# Refining a minibinder against Vibrio Crl

How does a small helical protein grip a surface where oily patches lie among charges of both signs? That is the problem posed by this site on the sigma factor-binding protein Crl from Vibrio. Covering nonpolar groups is generally favorable, but any polar group buried along with them needs a partner to replace the water it loses.

Target sequence: MLGKQPTYHRMIAKLKAIGPYLRESECKPNLYLFDCLSVCVDDKKSPECREFWGWWMELEKQDEAPTCIAHFHYGKYNASGAWVDEKLPAAATEEVKRTQSVFQTKLQTQLSEQFALEFELHENSEAVA

Starting binder, 63 residues: MLSEKEVLEILEKIFKNNPDLLERAKNAVEFAFENPEEGEKYSFANYVFSLARKVKEEEKKEQ

Structure prediction before any mutation:
């Protein structure tokens, strides 16, 4: 039995409960944005100007299937507040991968348990290795 | 031990010129106070708390 389509508001509420990853002001129906600032680039800079290695993700809920497609991107949150695609340095890779893994597990559980939605990685989502 | 209100007030000062980073910092703090065990494992929350503690210590030295 296909359940009712989740409302945007209900999706947002449950996605926020996963942790402080949801970028609610940038979400719209069927497209939810998340990010994680995993490792500070240079902690000698003024805090407001610091940059972070991490990930950001687009979660797209499909219209024709009970499926969400996740597209992870890796790089740097720069001092202007923008994510820039960039190869992670070796020193940051482990922590970025750890934070992504923790989030992905929680997201999959929430999607399945609360909405009966399947989780699929976008074909261009590369594992950090 | 800083209260949640004290931390959030300090963050407003630290990140007043970077509203996107301020929002992330506040969300991390709120999450950590609501979920202490999970918050201790969230590296960005720990980073933000260390900044707040350093600011508070600097304020005490100036008094």
């Amino acid at each position: 039995m296909l359940g009712k389509q989740p409302t945007y508001h209900r999706m947002i509420a449950k996605l926020k409960a996963i942790g402080p990853y949801l970028r609610e002001s940038e979400c719209k129906p069927n497209l939810y944005l998340f990010d994680c600032l995993s490792v500070c680039v240079d902690d000698k800079k003024s805090p407001e100007c610091r940059e972070f290695w991490g990930w950001w993700m687009e979660l797209e809920k499909q219209d024709e299937a009970p499926t969400c497609i996740a597209h992870f991107h890796y790089g740097k949150y720069n001092a202007s507040g923008a994510w820039v695609d960039e190869k992670l340095p070796a020193a940051a890779t482990e922590e970025v991968k750890r934070t992504q893994s923790v989030f992905q597990t929680k997201l999959q559980t929430q999607l399945s348990e609360q909405f009966a939605l399947e989780f699929e990685l976008h074909e261009n989502s590369e594992a950090v290795a | 031990m800083l209260s949640e209100k004290e931390v959030l007030e300090i963050l407003e000062k630290i990140f007043k010129n970077n509203p996107d980073l301020l929002e992330r910092a506040k969300n991390a703090v709120e999450f950590a106070f609501e979920n202490p065990e999970e918050g201790e494992k969230y590296s960005f929350a720990n980073y933000v708390f260390s900044l707040a503690r350093k600011v508070k210590e600097e304020e005490k030295k100036e008094q």

All structures here are models, and each effect on binding comes from a calculated interface score rather than an experiment. Every step makes substitutions in the current lead, the best design so far, and is judged against it. Target residues are labelled Crl; all others belong to the binder.

## 1. F15L, A28I and E38I

F15 in helix 1 rests against Crl P47 and E48, A28 in helix 2 grazes Crl P20, and E38 in helix 3 forms a salt bridge with Crl K106. Predicted affinity decreases, so the starting design stays.

L15 keeps both contacts, I28 settles against Crl P20, and D20 gains a hydrogen bond to Crl Y77. However, I38 finds no steady partner and I14 leaves Crl P47. The lost salt bridge is one plausible cost among several.

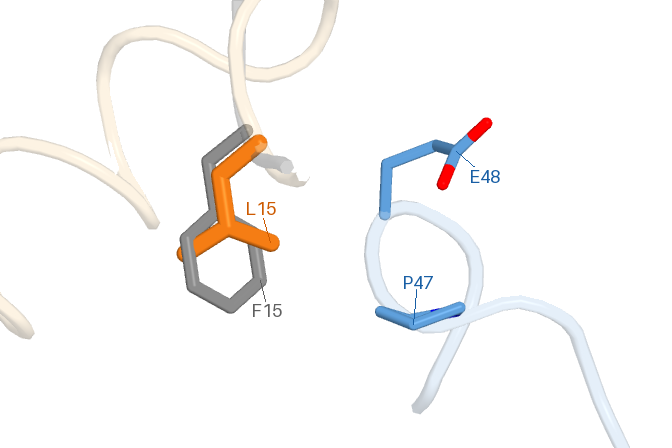
F15L beside Crl P47 and E48, with the old side chain gray, the new one orange and target residues blue. Dashes in these pictures mark polar contacts in a single prediction; the text counts only contacts that most of the models share.

## 2. N17V and N27S

N17, in the loop after helix 1, brushes Crl E48, while N27 in helix 2 lightly touches Crl P20 and R23. The variant outperforms the start in silico and becomes the current lead.

V17 packs against Crl E48, and S27 only skims Crl P20. Elsewhere, D20 hydrogen-bonds to Crl Y77, K41 meets Crl V102 and Y42 meets Crl C36. Valine may suit the nonpolar stem of the glutamate, though either substitution could explain the gain.

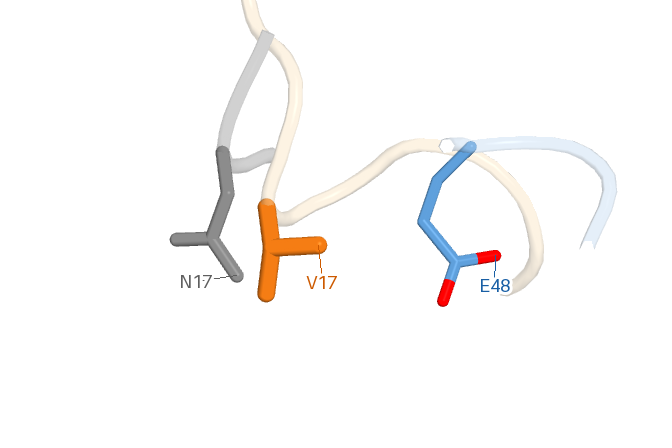
N17V next to Crl E48.

## 3. R24A and K41E

R24 in helix 2 forms a salt bridge with Crl D35, hydrogen-bonds to Crl Y77 and lies against Crl L37, Y77 and the like-charged R23. K41 in helix 3 has a backbone hydrogen bond with Crl R98 and touches Crl V102. Predicted affinity falls sharply, and the pair is dropped.

No reliable binding arrangement emerges. Alanine cannot supply arginine's charge or reach, a likely cost, but the charge reversal at 41 may also contribute.

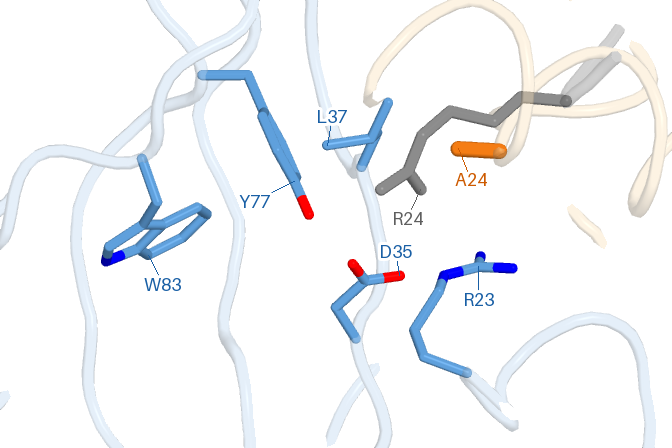
R24A among Crl R23, D35, L37 and Y77.

## 4. S43F and F44N

In helix 4, S43 touches Crl S38 and hydrogen-bonds to Crl E95 and R98, while F44 covers Crl L37 and F52. This variant is far inferior by the score and is discarded.

Its position on Crl is uncertain. The substitutions put a nonpolar ring near charged groups and a polar amide against an oily patch, so both are plausible mismatches.

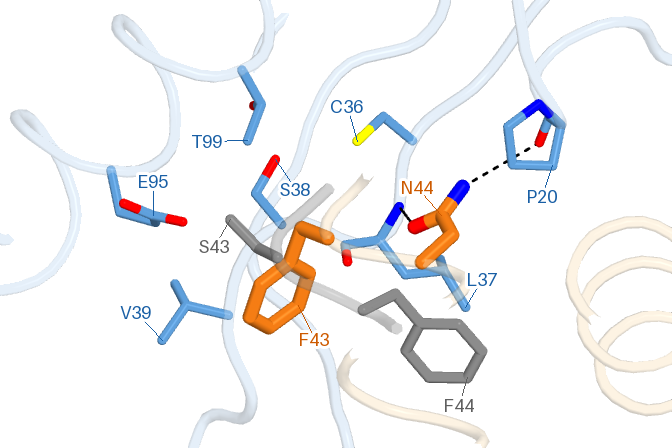
S43F and F44N near Crl L37, S38, V39 and E95.

## 5. L21F, E38K and Y47F

L21 in helix 2 contacts Crl E48, and E38 pairs with Crl K106. Y47 in helix 4 lies against Crl C40 and F52 and hydrogen-bonds to Crl R50. The combination underperforms badly in silico, leaving the lead unchanged.

No trustworthy complex is available to inspect. Lysine at 38 could repel Crl K106, although added bulk at 21 and the missing hydroxyl at 47 cannot be excluded.

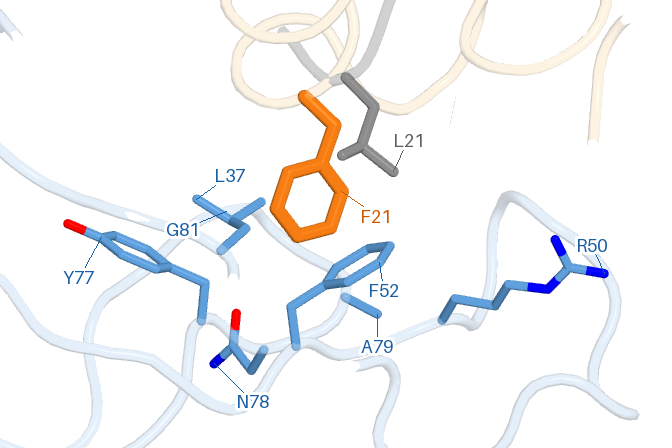
L21F near Crl L37, F52 and Y77.

## 6. F15M, V17K and R24F

F15 lies on Crl P47 and E48, V17 touches Crl E48, and R24 bonds to Crl D35 and Y77. Predicted affinity decreases steeply, and none of the three is kept.

M15 only grazes Crl E48, and K17 packs there without forming a salt bridge. F24 touches all of arginine's neighbors but makes neither polar bond, and D20 also loses its bond to Crl Y77. Filling the space at 24 is probably not enough, though the other substitutions cloud that inference.

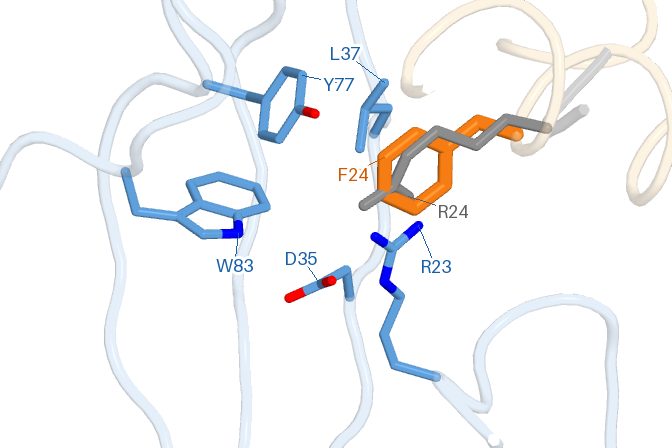
R24F facing Crl R23, D35, L37 and Y77.

## 7. A28I

A28, with its lone methyl group, just reaches Crl P20. Isoleucine here is markedly inferior by the score, so alanine stays.

I28 packs against the proline, L21 reaches Crl Y77 and Y42 hydrogen-bonds to Crl Y21. Meanwhile K41 leaves Crl V102 and Y47 leaves Crl C40. This exchange does not explain so large a drop; perhaps a side chain branched close to the backbone fits this helical position poorly.

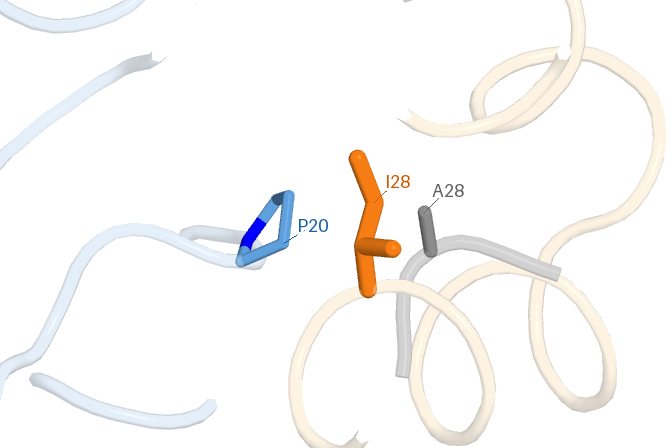
A28I beside Crl P20.

## 8. N18R

N18, in the loop after helix 1, makes a hydrogen bond to the backbone of Crl E48. With arginine, predicted affinity increases, and the variant takes over as the current lead.

R18 hydrogen-bonds to the backbone of Crl E48, R50, N78 and A79, and packs against Crl E48 and A79. D20 and L21 also settle onto Crl Y77, while F15, K41 and L51 each give up some packing. As the only substitution, N18R earns the credit, probably because its long side chain carries several hydrogen-bond donors to backbone carbonyls on separate stretches of Crl.

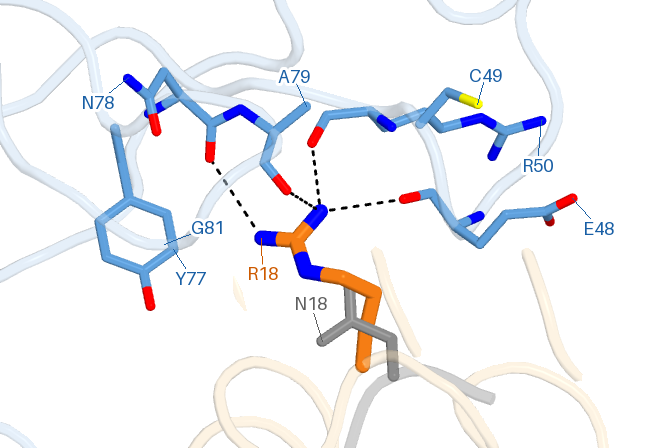
N18R among Crl E48, R50, N78 and A79.

## 9. F15L and R18M

F15 now touches only Crl P47, and R18 holds its network of backbone bonds. The variant falls far below the current lead in predicted affinity and is set aside.

L15 still contacts Crl P47, but M18 merely rests on Crl E48, and D20 and L21 lose their packing with Crl Y77. Methionine is long and flexible but lacks arginine's donors, which makes it the likelier cause.

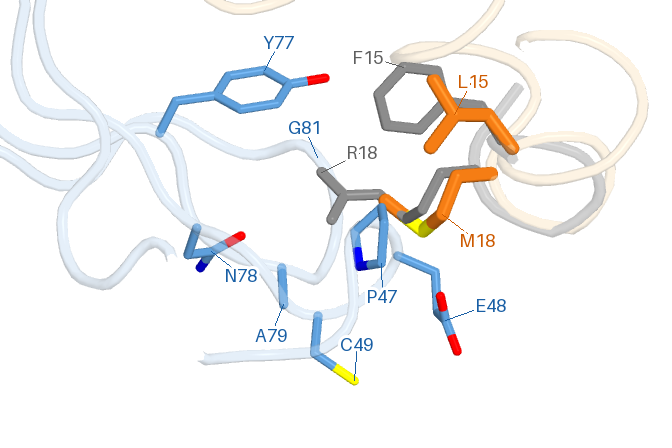
R18M and F15L near Crl P47, E48, N78 and A79.

## 10. R18Y and F31Y

R18 links the Crl backbone around E48 and A79, while F31 in helix 2 covers Crl I18, G19 and P20. By the score, the double tyrosine variant is greatly inferior, and the lead stands.

Y31 gains a hydrogen bond to Crl K106 but leaves Crl I18. Y18 keeps only packing with Crl E48, and nearby V17, D20 and L21 lose contacts. A rigid ring with one hydroxyl seems unable to reproduce arginine's network.

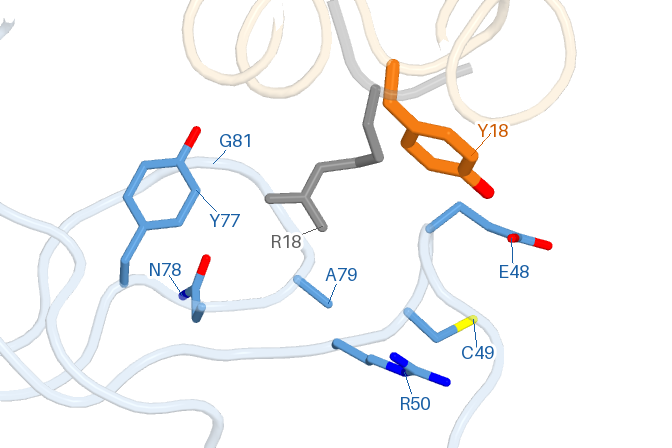
R18Y beside Crl E48, R50, N78 and A79.

## 11. R18P and L51G

R18 bonds to the Crl backbone, whereas L51 in helix 4 barely reaches Crl R50. Predicted affinity drops heavily, so both original residues remain.

The modelled placement is unreliable. Proline donates no hydrogen bonds and constrains the loop, and glycine tends to loosen helices, so the binder's own shape may suffer along with its interface.

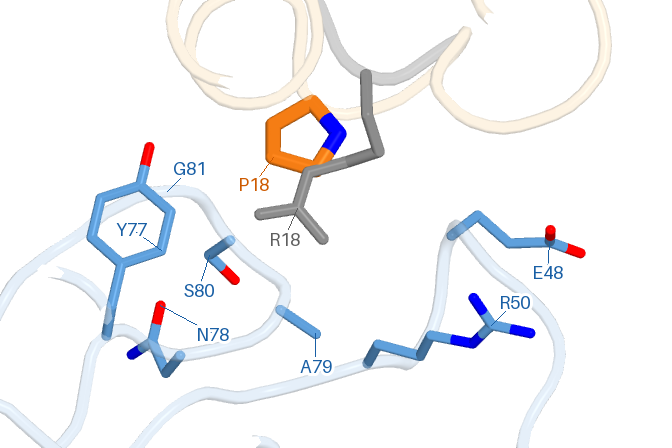
R18P near Crl E48, R50, N78 and A79.

## 12. E40G

E40 sits in helix 3 and has no steady contact with Crl. Predicted affinity is essentially unchanged, and the current lead retains its glutamate.

G40 has no lasting target contact either. This side chain apparently contributes little to the modelled interface.

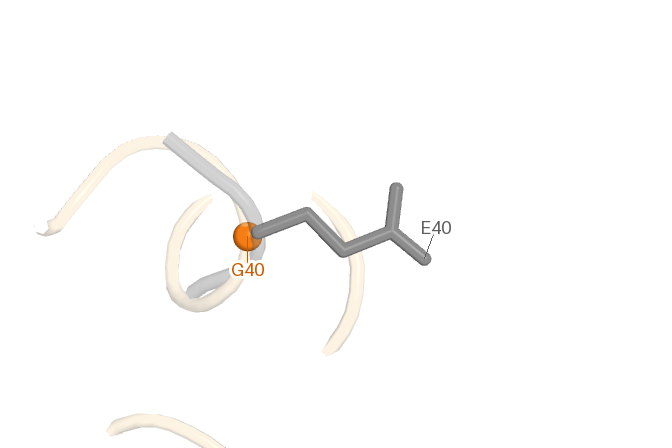
E40G, with no target residue close enough to be drawn.

## 13. R18E, S27F and F44V

R18 bonds to the Crl backbone, S27 skims Crl P20, and F44 covers Crl L37 and F52. In silico, the triple variant underperforms by a wide margin and is rejected.

It has no dependable docking position. Glutamate at 18 would bring negative charge toward backbone carbonyls and Crl E48. Extra bulk at 27 or reduced coverage at 44 could add to the loss.

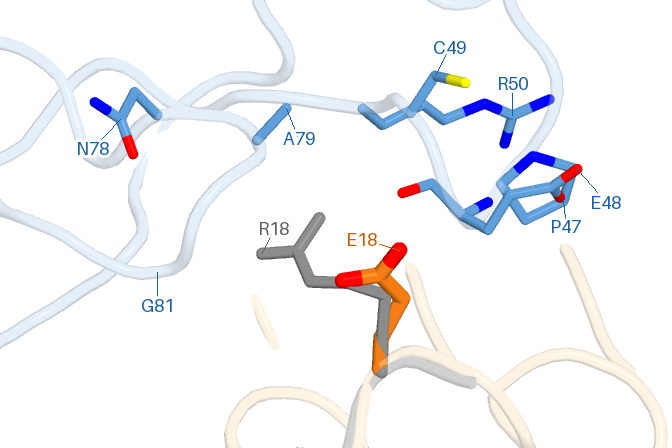
R18E near Crl E48, R50, N78 and A79, with the variant laid onto the earlier design's pose.

## 14. E38D, Y42W and F44L

E38 pairs with Crl K106, and F44 lies on Crl L37 and F52. Y42, in the loop before helix 4, touches Crl P20, Y21 and C36 and hydrogen-bonds to the backbone of Crl P20. A large decrease in predicted affinity follows, and the lead is retained.

D38 preserves the salt bridge and L44 keeps both partners. W42 packs against Crl G19, P20 and Y21 but loses the hydrogen bond and Crl C36. That makes tryptophan a suspect, though the contacts hardly account for the size of the loss.

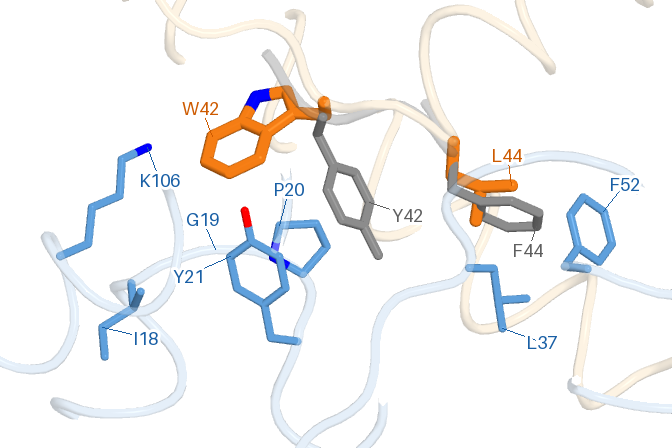
Y42W and F44L near Crl P20, Y21, L37 and F52.

## 15. Y47I and V48M

Y47 touches Crl C40 and F52 and hydrogen-bonds to Crl R50. Its helix 4 neighbor V48 has no steady target contact. The variant is superior by the score and becomes the current lead.

I47 retains only the contact with Crl F52, and M48 stays out of the interface. Elsewhere, S27 packs onto Crl P20 and L51 returns to Crl P47. The helices may seat better, but the contacts offer no clear explanation. The tyrosine's hydrogen bond appears dispensable here.

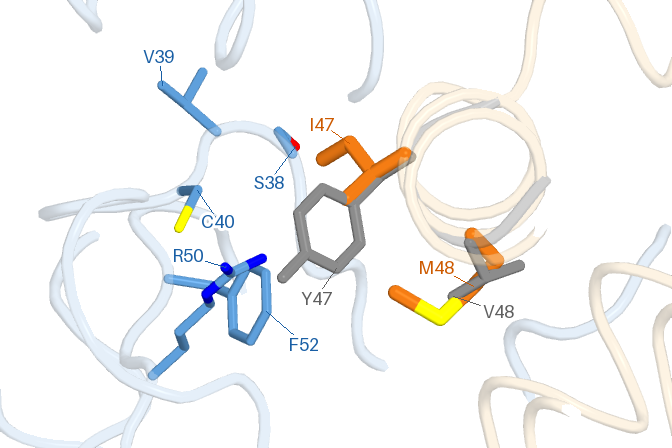
Y47I and V48M near Crl C40, R50 and F52.

## 16. A28F, S43Q and F44I

A28 grazes Crl P20, S43 touches Crl S38 and bonds to Crl E95 and R98, and F44 covers Crl L37 and F52. Predicted affinity increases, and all three substitutions carry forward.

F28 spans Crl P20 and C36. Q43 trades serine's partners for packing on Crl V39 and a hydrogen bond to the backbone of Crl C40, while I44 keeps the oily patch covered. S27 gains a bond to Crl R23, and Y42 switches its bond from Crl P20 to Y21. A flat ring may fit where the isoleucine of step 7 did not, and glutamine's reach may help, but the credit cannot be divided.

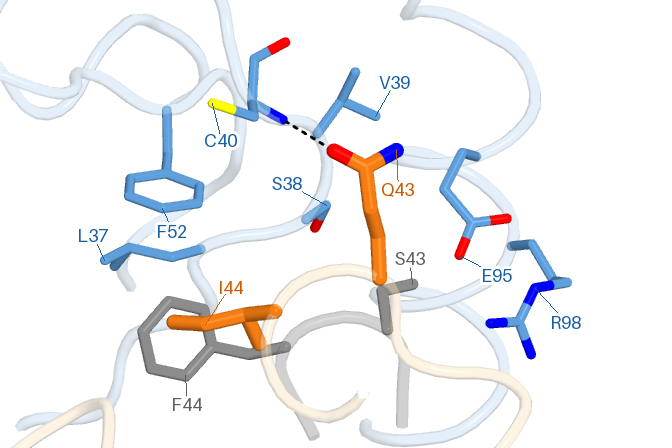
S43Q and F44I beside Crl L37, V39, C40 and F52.

## 17. F28A and Q43S

F28 packs against Crl P20 and C36, and Q43 engages Crl V39 and C40. Restoring the earlier residues at both positions lowers predicted affinity greatly, so the current lead holds.

The binder shifts on Crl. A28 touches only Crl P20, S43 barely reaches Crl E95 and R98, and S27 loses Crl P20 and R23. Since I44 is still present, it cannot deliver the previous gain alone; F28, Q43 or both appear necessary.

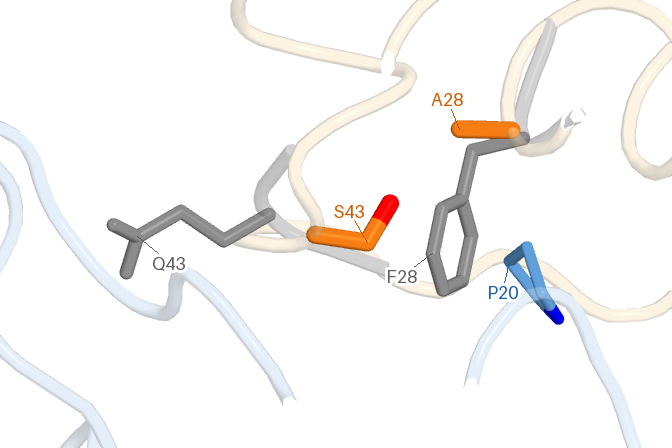
Q43S and F28A with Crl P20, the old binder laid onto the new pose.

## 18. R24K and Y42W

R24 bonds to Crl D35 and Y77 while packing against them and Crl R23 and L37. Y42 hydrogen-bonds to Crl Y21 and touches Crl Y21 and T99. The pair strongly underperforms in silico and is not adopted.

K24 keeps the salt bridge and Crl L37 and finds backbone bonds to Crl P20 and D35, but loses Crl Y77 and R23. W42 packs on Crl P20 and Y21 without a hydrogen bond, and S27 and F28 lose contacts too. Arginine's flat head group, tyrosine's hydroxyl or both may matter.

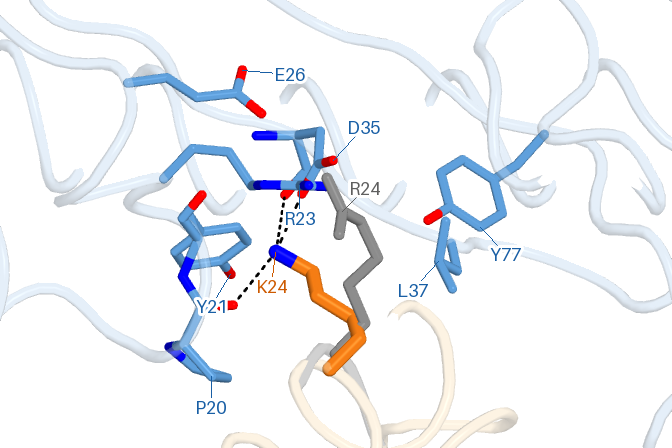
R24K among Crl P20, R23, D35, L37 and Y77.

## 19. F15W, V17A and Y42K

F15 contacts Crl P47 and E48, V17 touches Crl E48, and Y42 engages Crl Y21 and T99. The result is far inferior by the score, and the lead is unchanged.

No convincing complex is predicted. Tryptophan could crowd Crl P47, alanine offers less packing surface, and lysine removes an aromatic contact, but these possibilities remain untested individually.

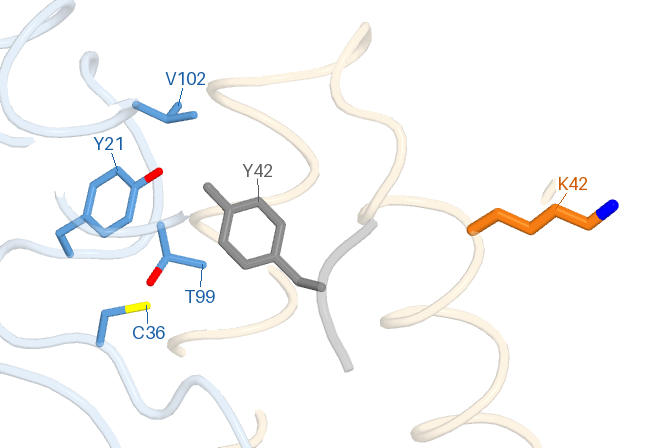
Y42K near Crl Y21, C36, T99 and V102, with the variant laid onto the earlier design's pose.

## The resulting design

The best design comes from step 16 and carries N17V, N18R, N27S, A28F, S43Q, F44I, Y47I and V48M. Its predicted affinity is far higher than that of the start, and its interface is modelled with confidence.

Final sequence: MLSEKEVLEILEKIFKVRPDLLERAKSFVEFAFENPEEGEKYQIANIMFSLARKVKEEEKKEQ

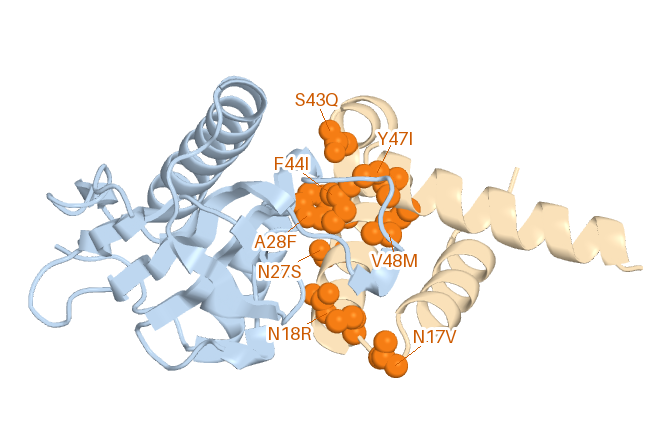
The whole final complex, with Crl pale blue, the binder pale orange and side chains that differ from the start as orange spheres.

## What Crl wants from a binder

The predictions favor two arginines. R18, the only gain traced to a single substitution, bonds to the backbone of Crl E48, N78 and A79. R24 joins Crl D35 and Y77. Every variant replacing either fares much worse, although each carries other changes too.

Around them, the models favor nonpolar side chains: I14, F15 and L51 on Crl P47, F28 and F31 on Crl P20, L21 and I44 on Crl F52, and I47 on Crl C40. Polar partners complete the interface, with Q43 at the backbone of Crl C40, Y42 at Crl Y21, a small S27 at Crl R23 and an acidic residue at 38 for Crl K106. Position 40 appears tolerant.

The predictions argue against isoleucine at 28 and against shrinking F28 and Q43 together. More tentatively, they disfavor tryptophan at 42, a polar residue at 44 and positive charge at 38. Overall, they favor nonpolar packing that leaves the hydrogen bonds of the two arginines intact.